The target is a bacterial nuclear transport factor 2 family protein.

Target sequence: MKKFAMCATLLFLVTACGGDRISEVESVRREIQAALDRSTQATFNEDIEAYMAELPPDFTIKDESGEEITREKQKENILRDWSVILRTLHLVQTVDSVRINNGVAIVETSQRWEREMLRPDKSGTDIVLTTQRHRETWKQHNGKWYGYDIVELGGEIFINGQPYKP

Starting binder: DDDDDDDDDEELKEFLKEYLKFAGFSKGRFYIVVYFIIWYAKVNPGNKKVEKAAEKILSLSSKEAKEYAEELLEELEEE

Computed backbone of the complex, before any changes:
């Protein structure tokens, strides 16, 4: 008798609590995916102001030489990248997983990017398709999620349809 | 011809300098450098120095690759 009543109560409580926590994680996942989609669109359109709007106001990362990359330096770097990417043909970024701990989201993403690249000697262009995985650290600033750090996890590259394998 | 090594060294220096402009930044830039690496190998198949450096850079972590490229470039500029 007590076991059946307790089980029914437990199922109700678990369902309500489980639904709220799943919804919270899924809400964060959707918000981060939407931020990636906006950054994707900015990159596709080569819209530097839209790109910079997705960087946190306090954005600073260190490069491998230990120098800090500020928002201004990142803007310069992105424009330099876009100067050798003549156009984006296809770009998608997908949130694969989200783990949230102490207000920080650790996000794994997949990227597929097809672009027309200028050859270094300017003799012509190539179609470059890449796949890439990243681990990203996201934090909230004034109620909006921003990406702070990005770590490369691996990927593939195809040039004019031919795979490159190291 | 032994004088071809001077041209190979200049191509290697150019490759290393371009790599180092992009190394260690937001990992999206890495693929500009990877494309550049592959382009150099494809259009200059006789430059074993670029091929070796490219293969090494691709095999290392980003930090180790940067250190390797910096040391190699320093050696080349001292000659």
């Amino acid at each position: 008798m007590k076991k059946f009543a307790m089980c029914a109560t437990l199922l109700f409580l678990v369902t309500a609590c489980g639904g709220d926590r799943i919804s919270e994680v899924e809400s964060v996942r959707r918000e981060i995916q939407a931020a990636l989609d906006r950054s994707t669109q900015a990159t596709f359109n080569e819209d530097i102001e839209a790109y910079m709007a997705e960087l946190p106001p306090d954005f600073t990362i260190k490069d491998e030489s230990g120098e800090e990359i500020t928002r201004e330096k990142q803007k310069e770097n992105i424009l330099r990248d876009w100067s050798v990417i003549l156009r984006t043909l296809h770009l998608v970024q997908t949130v694969d997983s989200v783990r949230i701990n102490n207000g920080v989201a650790i996000v794994e993403t997949s990227q597929r990017w097809e672009r027309e690249m200028l050859r270094p000697d300017k003799s012509g262009t190539d179609i470059v398709l890449t796949t890439q995985r990243h681990r990203e650290t996201w934090k909230q600033h004034n109620g909006k999620w921003y990406g702070y750090d990005i770590v490369e996890l691996g990927g593939e590259i195809f040039i004019n349809g031919q795979p490159y394998k190291p | 011809d032994d004088d071809d090594d001077d041209d190979d060294d200049e191509e290697l220096k150019e490759f290393l300098k371009e790599y180092l402009k992009f190394a260690g930044f937001s990992k999206g830039r890495f693929y500009i450098v990877v494309y550049f690496i592959i382009w150099y190998a494809k259009v200059n198949p006789g430059n074993k120095k670029v091929e070796k450096a490219a293969e090494k850079i691709l095999s290392l972590s980003s930090k180790e690759a940067k250190e390797y490229a910096e040391e190699l470039l320093e050696e080349l500029e001292e000659e």

All structures and outcomes here are computed predictions, not assay measurements.

Problem. What is the predicted effect of the binder mutation A41→K on binding?

Solution. Positive. Neither side chain at this helix 2 position steadily touches the target, and binder K63 loses a backbone hydrogen bond to target E64, so the contacts do not explain the gain. This variant becomes the reference, the best design so far.

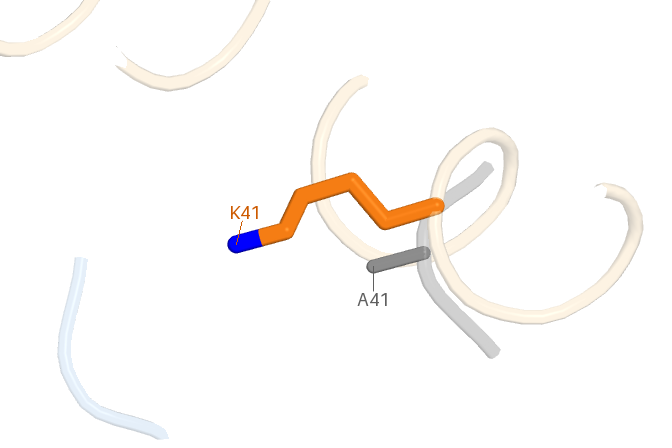
A41→K, with no target residue close enough to draw; close-ups show old side chains gray, new ones orange and target residues blue. These views use one predicted model apiece and draw its polar contacts as dashes; only those that persist from model to model count as bonds in the text.

Problem. After D8→Q and K27→S, is the binder predicted to attach better?

Solution. Yes, it attaches better. Position 8 makes no lasting contact either way. Loop residue K27 hydrogen-bonds to target Q93 and pairs with E136, whereas serine only grazes target Q132, I150 and E152. The lysine's polar contacts appear dispensable, though the source of the gain is unclear. Both mutations are kept.

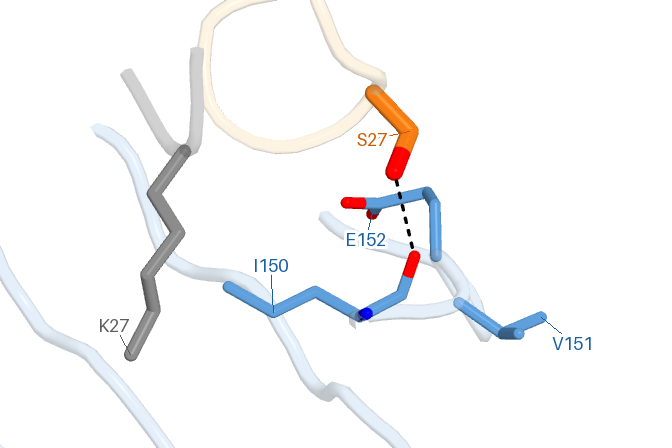
K27→S near target I150, V151 and E152, with the old binder laid onto the new pose.

Problem. Is predicted binding preserved, improved or reduced following K21→A, R29→K, F36→N and Y40→K?

Solution. Greatly reduced. The variant has no reliable placement on the target. In the reference, K21 makes a backbone hydrogen bond to target R80, R29 pairs with target D81, and F36 and Y40 lie against target P120. Replacing both rings with polar groups may spoil that nonpolar contact, but no mutation is isolated. The reference stands.

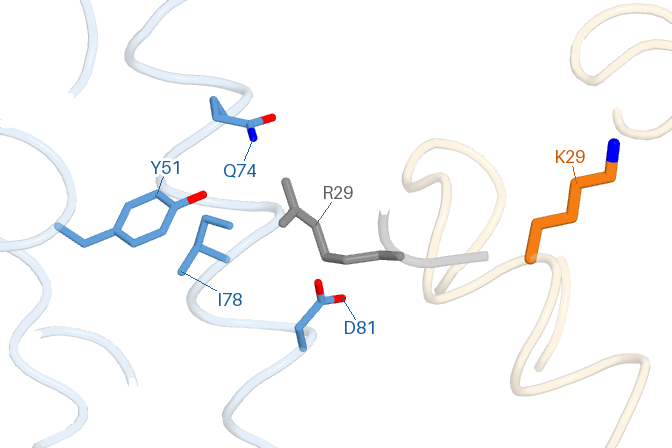
R29→K near target Y51, Q74, I78 and D81, with the variant laid onto the earlier pose.

Problem. What is the net predicted effect of E18→Q, F22→Y, Y31→F and Y40→Q?

Solution. A large net loss in binding. Position 18 stays out of contact, and Y22 only brushes target R80 and V84. Loop residue 31, without its hydroxyl, loses a hydrogen bond to the target G155 backbone and retains only T130 from a broad patch. Q40 leaves target P120. Any of these losses could contribute, and nothing is kept.

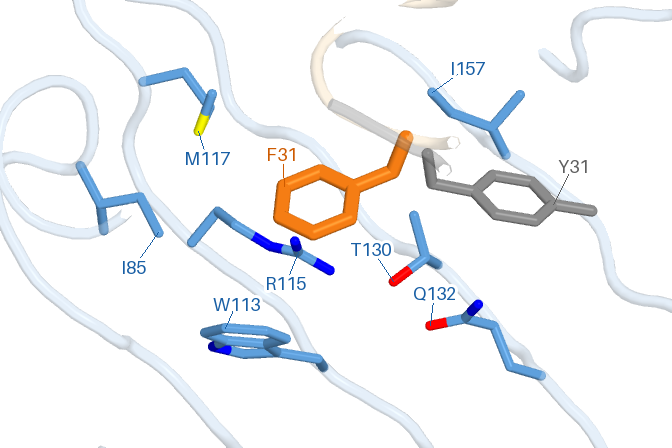
Y31→F among target residues including R115, T130, Q132 and I157.

Problem. After Y40→R alone, does predicted binding go down?

Solution. Yes, it goes down sharply. The helix 2 tyrosine rests on target P120, while arginine finds no steady partner, and a new salt bridge from binder K66 to target E67 does not compensate. Proline's ring probably favors a flat aromatic face over a flexible, charged chain. Y40 stays.

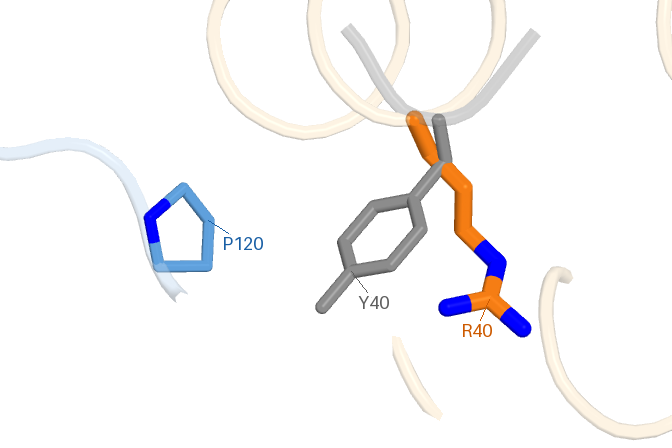
Y40→R beside target P120.

Problem. Do F22→Y, Y31→F, I32→P and Y35→A reduce the binder's predicted hold?

Solution. Yes, the hold is greatly reduced, and no dependable pose emerges. In the reference, I32 contacts target D81, V84 and M117, while Y35 covers target M117, V128 and I159 and hydrogen-bonds to D126. Alanine cannot fill that space, and proline may disturb helix 2, but the changes at 22 and 31 could also matter. The variant is discarded.

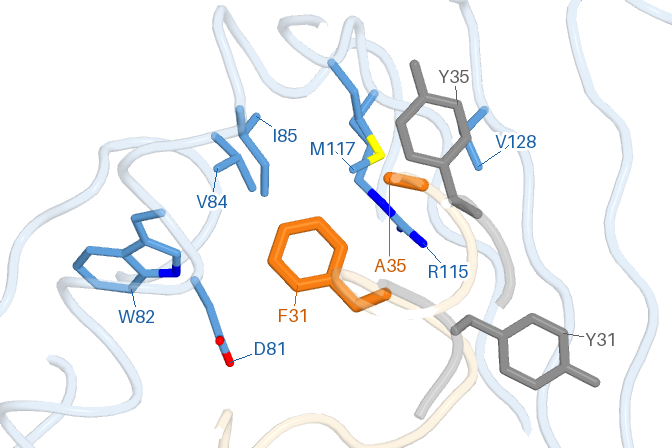
Y31→F and Y35→A near target residues including V84, I85, R115, M117 and V128.

Problem. How does Y19→F affect predicted binding?

Solution. Neutral. Neither ring at this helix 1 position steadily meets the target, so the hydroxyl has no interface role to lose. The reference keeps Y19.

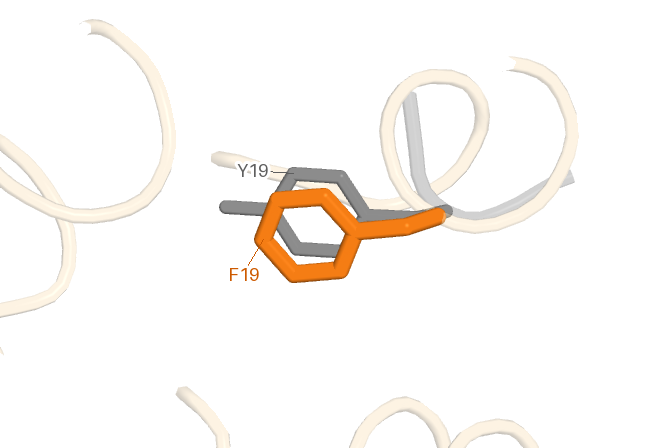
Y19→F, with no target residue close enough to draw.

Problem. Is the binder expected to attach better after F36→I?

Solution. Yes, it attaches better. F36, in helix 2, leans on target V84 and P120, yet isoleucine makes no lasting target contact. A smaller hydrophobic residue might let its neighbors settle better, but the contacts do not show why. I36 joins the reference.

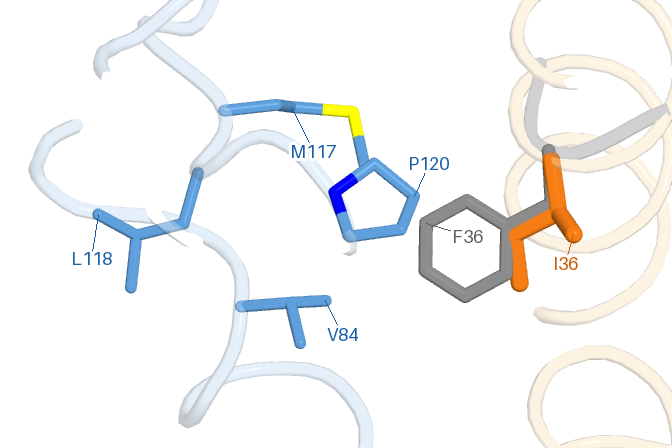
F36→I near target V84, M117, L118 and P120.

Problem. Does F22→L preserve, improve or reduce modelled binding?

Solution. It reduces it. From helix 1, phenylalanine spans target R80 and V84, whereas leucine reaches only R80. The longer, flat side chain seems better suited to covering both. F22 stays.

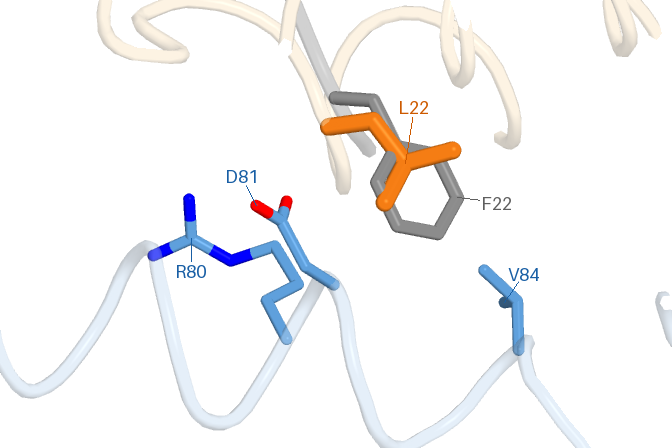
F22→L beside target R80, D81 and V84.

Problem. What net effect is computed when the reference receives K21→E and F25→P?

Solution. Essentially no net effect. E21 forms a salt bridge with target R80 in place of a backbone hydrogen bond. In the loop, F25 touches target I69, and proline adds I61 and D63. An exposed charge pair may gain little over contact with water. Neither mutation is kept.

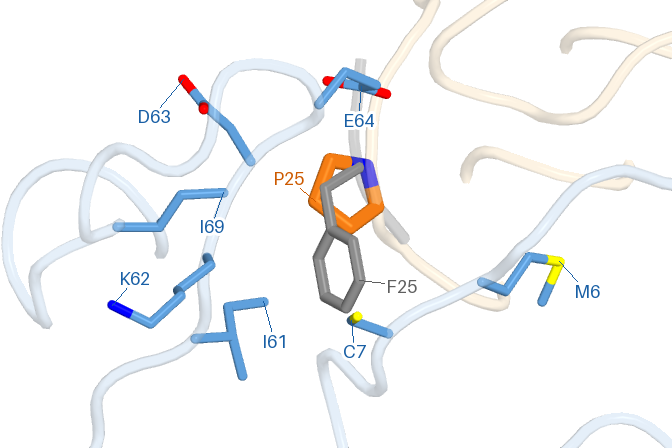
F25→P near target residues including I61, D63, E64 and I69.

Problem. After G24→R, F30→G, Y40→F and K42→R, does predicted binding go down?

Solution. No, it goes up instead. Loop residue R24 lies along target N77 and pairs with D81, where glycine had no contact. G30 makes backbone hydrogen bonds to target R115 and Q132, which F30 did not. F40 retains target P120, and R42 turns a glancing touch on target Y164 into packing and a salt bridge with D126.

Elsewhere, binder Y31 gains a hydrogen bond to target E152, and binder R29 leaves target D81. Matching arginines to acidic sites plausibly helps, but no mutation can take sole credit. All four are kept.

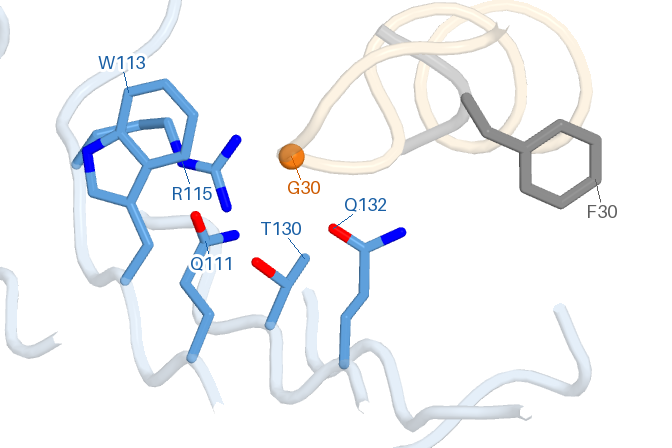
F30→G near target Q111, W113, R115, T130 and Q132, with the old binder laid onto the new pose.

Problem. Do Y31→H, Y35→E, I38→W and S62→N weaken the modelled hold?

Solution. Yes, the hold is much weaker, and the binder shifts. H31 trades a broad contact patch for target W113, R115 and T130. E35 loses target I159 and the hydrogen bond to D126, an acid that may repel it. Bulky W38 loses target I157, while N62 gains a backbone hydrogen bond to target E64. Disrupted helix 2 packing is a plausible cause, though untested alone. The reference stands.

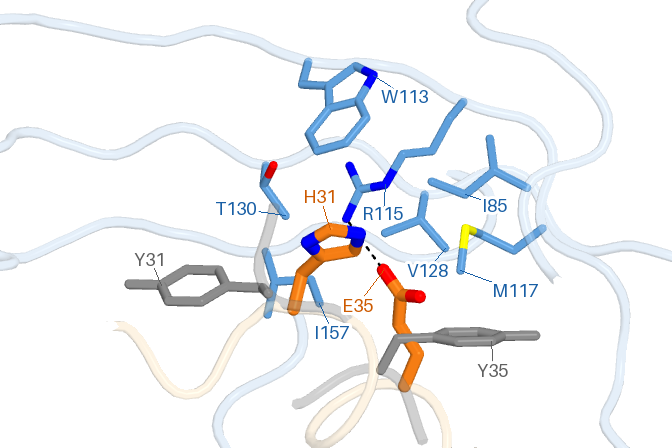
Y31→H and Y35→E among target residues including W113, R115, M117, V128 and T130.

Problem. Briefly, what is the predicted effect of F22→W, R24→N, R29→I and Y35→F?

Solution. Strongly negative. The pose moves. N24 loses the salt bridge to target D81, I29 loses arginine's bonds to target Q93 and E136, and F35 cannot hydrogen-bond to target D126. W22 and F35 touch more target residues than before, suggesting that extra packing does not replace the polar bonds, though the blame cannot be divided. Nothing is kept.

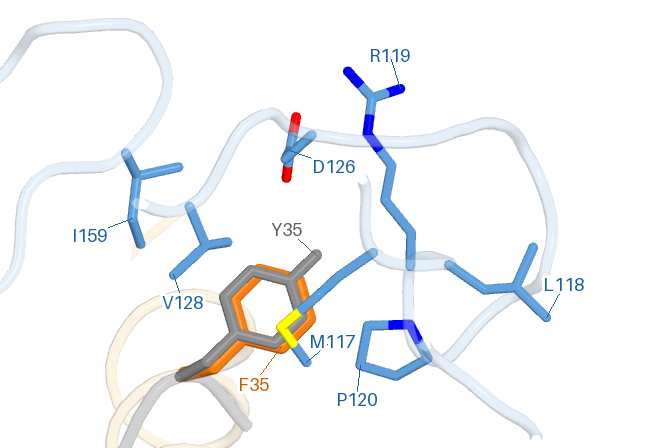
Y35→F among target residues including M117, P120, D126, V128 and I159.

Problem. With F25→P alone, is the binder predicted to attach better?

Solution. No, about as before. Proline keeps target D63, gives up S65 and gains a backbone-to-backbone hydrogen bond with E64. Binder G30 loses its bonds to target R115 and Q132, so the loop appears to exchange comparable contacts. F25 stays.

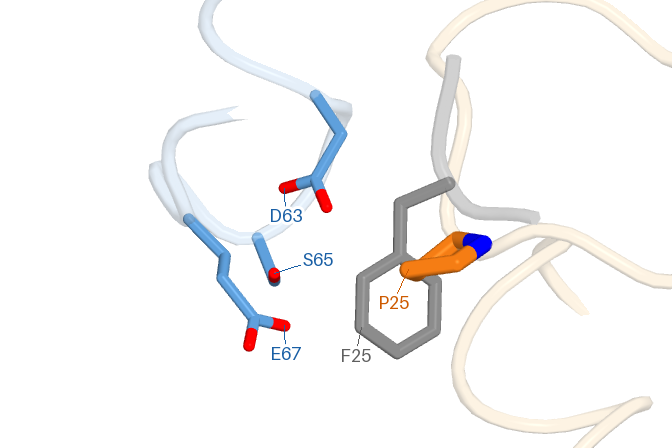
F25→P near target D63, S65 and E67.

Problem. Is computed binding preserved, improved or reduced following F25→P with Y31→S?

Solution. Preserved. P25 again bonds to the target E64 backbone. Serine gives up most of tyrosine's contacts, including hydrogen bonds to target E152 and G155, but keeps T130 and bonds to R115. Alongside P25, at least, the ring is dispensable, which cautions against blaming position 31 for the earlier losses. The reference is unchanged.

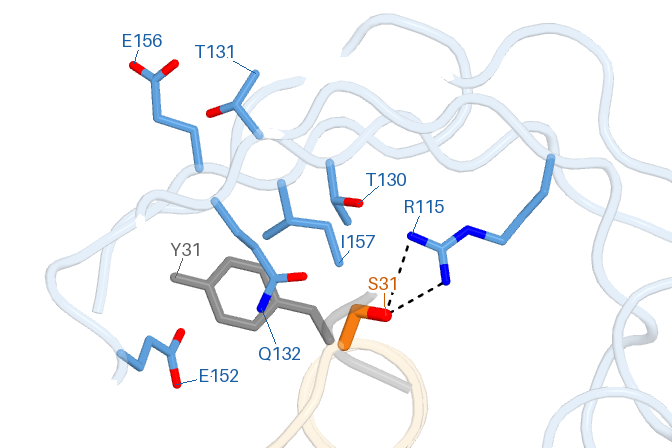
Y31→S among target residues including R115, T130, Q132 and E152.

Problem. What is the net predicted effect of E18→H?

Solution. No appreciable net effect. Both side chains reach from helix 1 to target P120, and binder Y35 now touches it too. This contact seems not to depend on a negative charge. E18 stays.

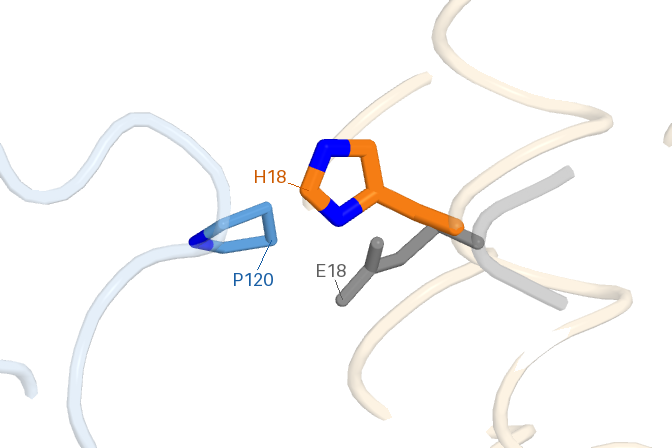
E18→H beside target P120.

Problem. After I32→V, is binding expected to go down?

Solution. No, it stays about level. At the start of helix 2, valine keeps target D81 and touches M117 instead of I85. Either branched hydrophobic side chain appears to fit. The reference keeps I32.

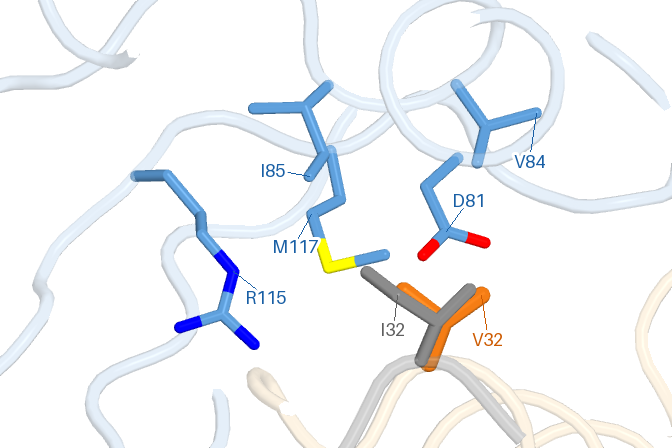
I32→V near target D81, V84, I85, R115 and M117.

Problem. Does F40→Y reduce the predicted hold?

Solution. No, the hold is essentially unaffected. Both rings rest on target P120, although binder E18 loses its contact there. Given the loss with arginine, the ring seems to matter and the hydroxyl does not. F40 stays.

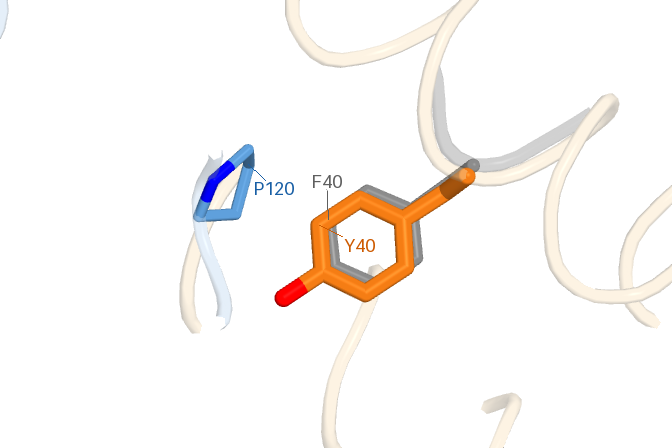
F40→Y beside target P120.

The best design carries D8→Q, G24→R, K27→S, F30→G, F36→I, Y40→F, A41→K and K42→R. It is predicted to bind far better than the starting binder, with a confidently modelled interface.

Final binder: DDDDDDDQDEELKEFLKEYLKFARFSSGRGYIVVYIIIWFKRVNPGNKKVEKAAEKILSLSSKEAKEYAEELLEELEEE

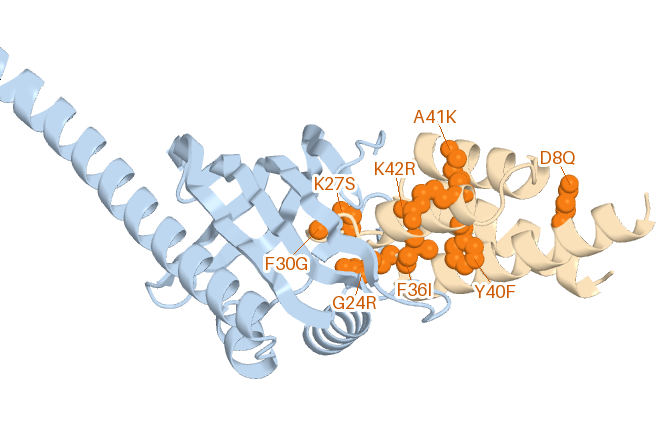
The final complex, with the target pale blue, the binder pale orange and side chains that differ from the start as orange spheres.

The predictions favor a hydrophobic binder surface edged with polar partners. The clearest preferences are phenylalanine or tyrosine at binder position 40, against target P120, and phenylalanine at 22, across target R80 and V84. Isoleucine is favored over phenylalanine at 36 and lysine over alanine at 41, though neither steadily touches the target.

Binder V34, Y35 and I38 cover the target patch around M117, V128, I157 and I159, with Y35 also bonding to D126, while binder W39 lies along target R119 to D121. Binder arginines 24, 29 and 42 meet target D81, E136 and D126, and glycine at 30 accompanies backbone bonds to target R115 and Q132. These features mark the best design but were never varied singly.

Binder positions 18, 19, 25 and 32 tolerate the substitutions tried alone, and 31 accepts serine alongside P25. The predictions argue against arginine at 40 and leucine at 22 and, less certainly, against replacing Y35 or removing the arginines that face the target's acids.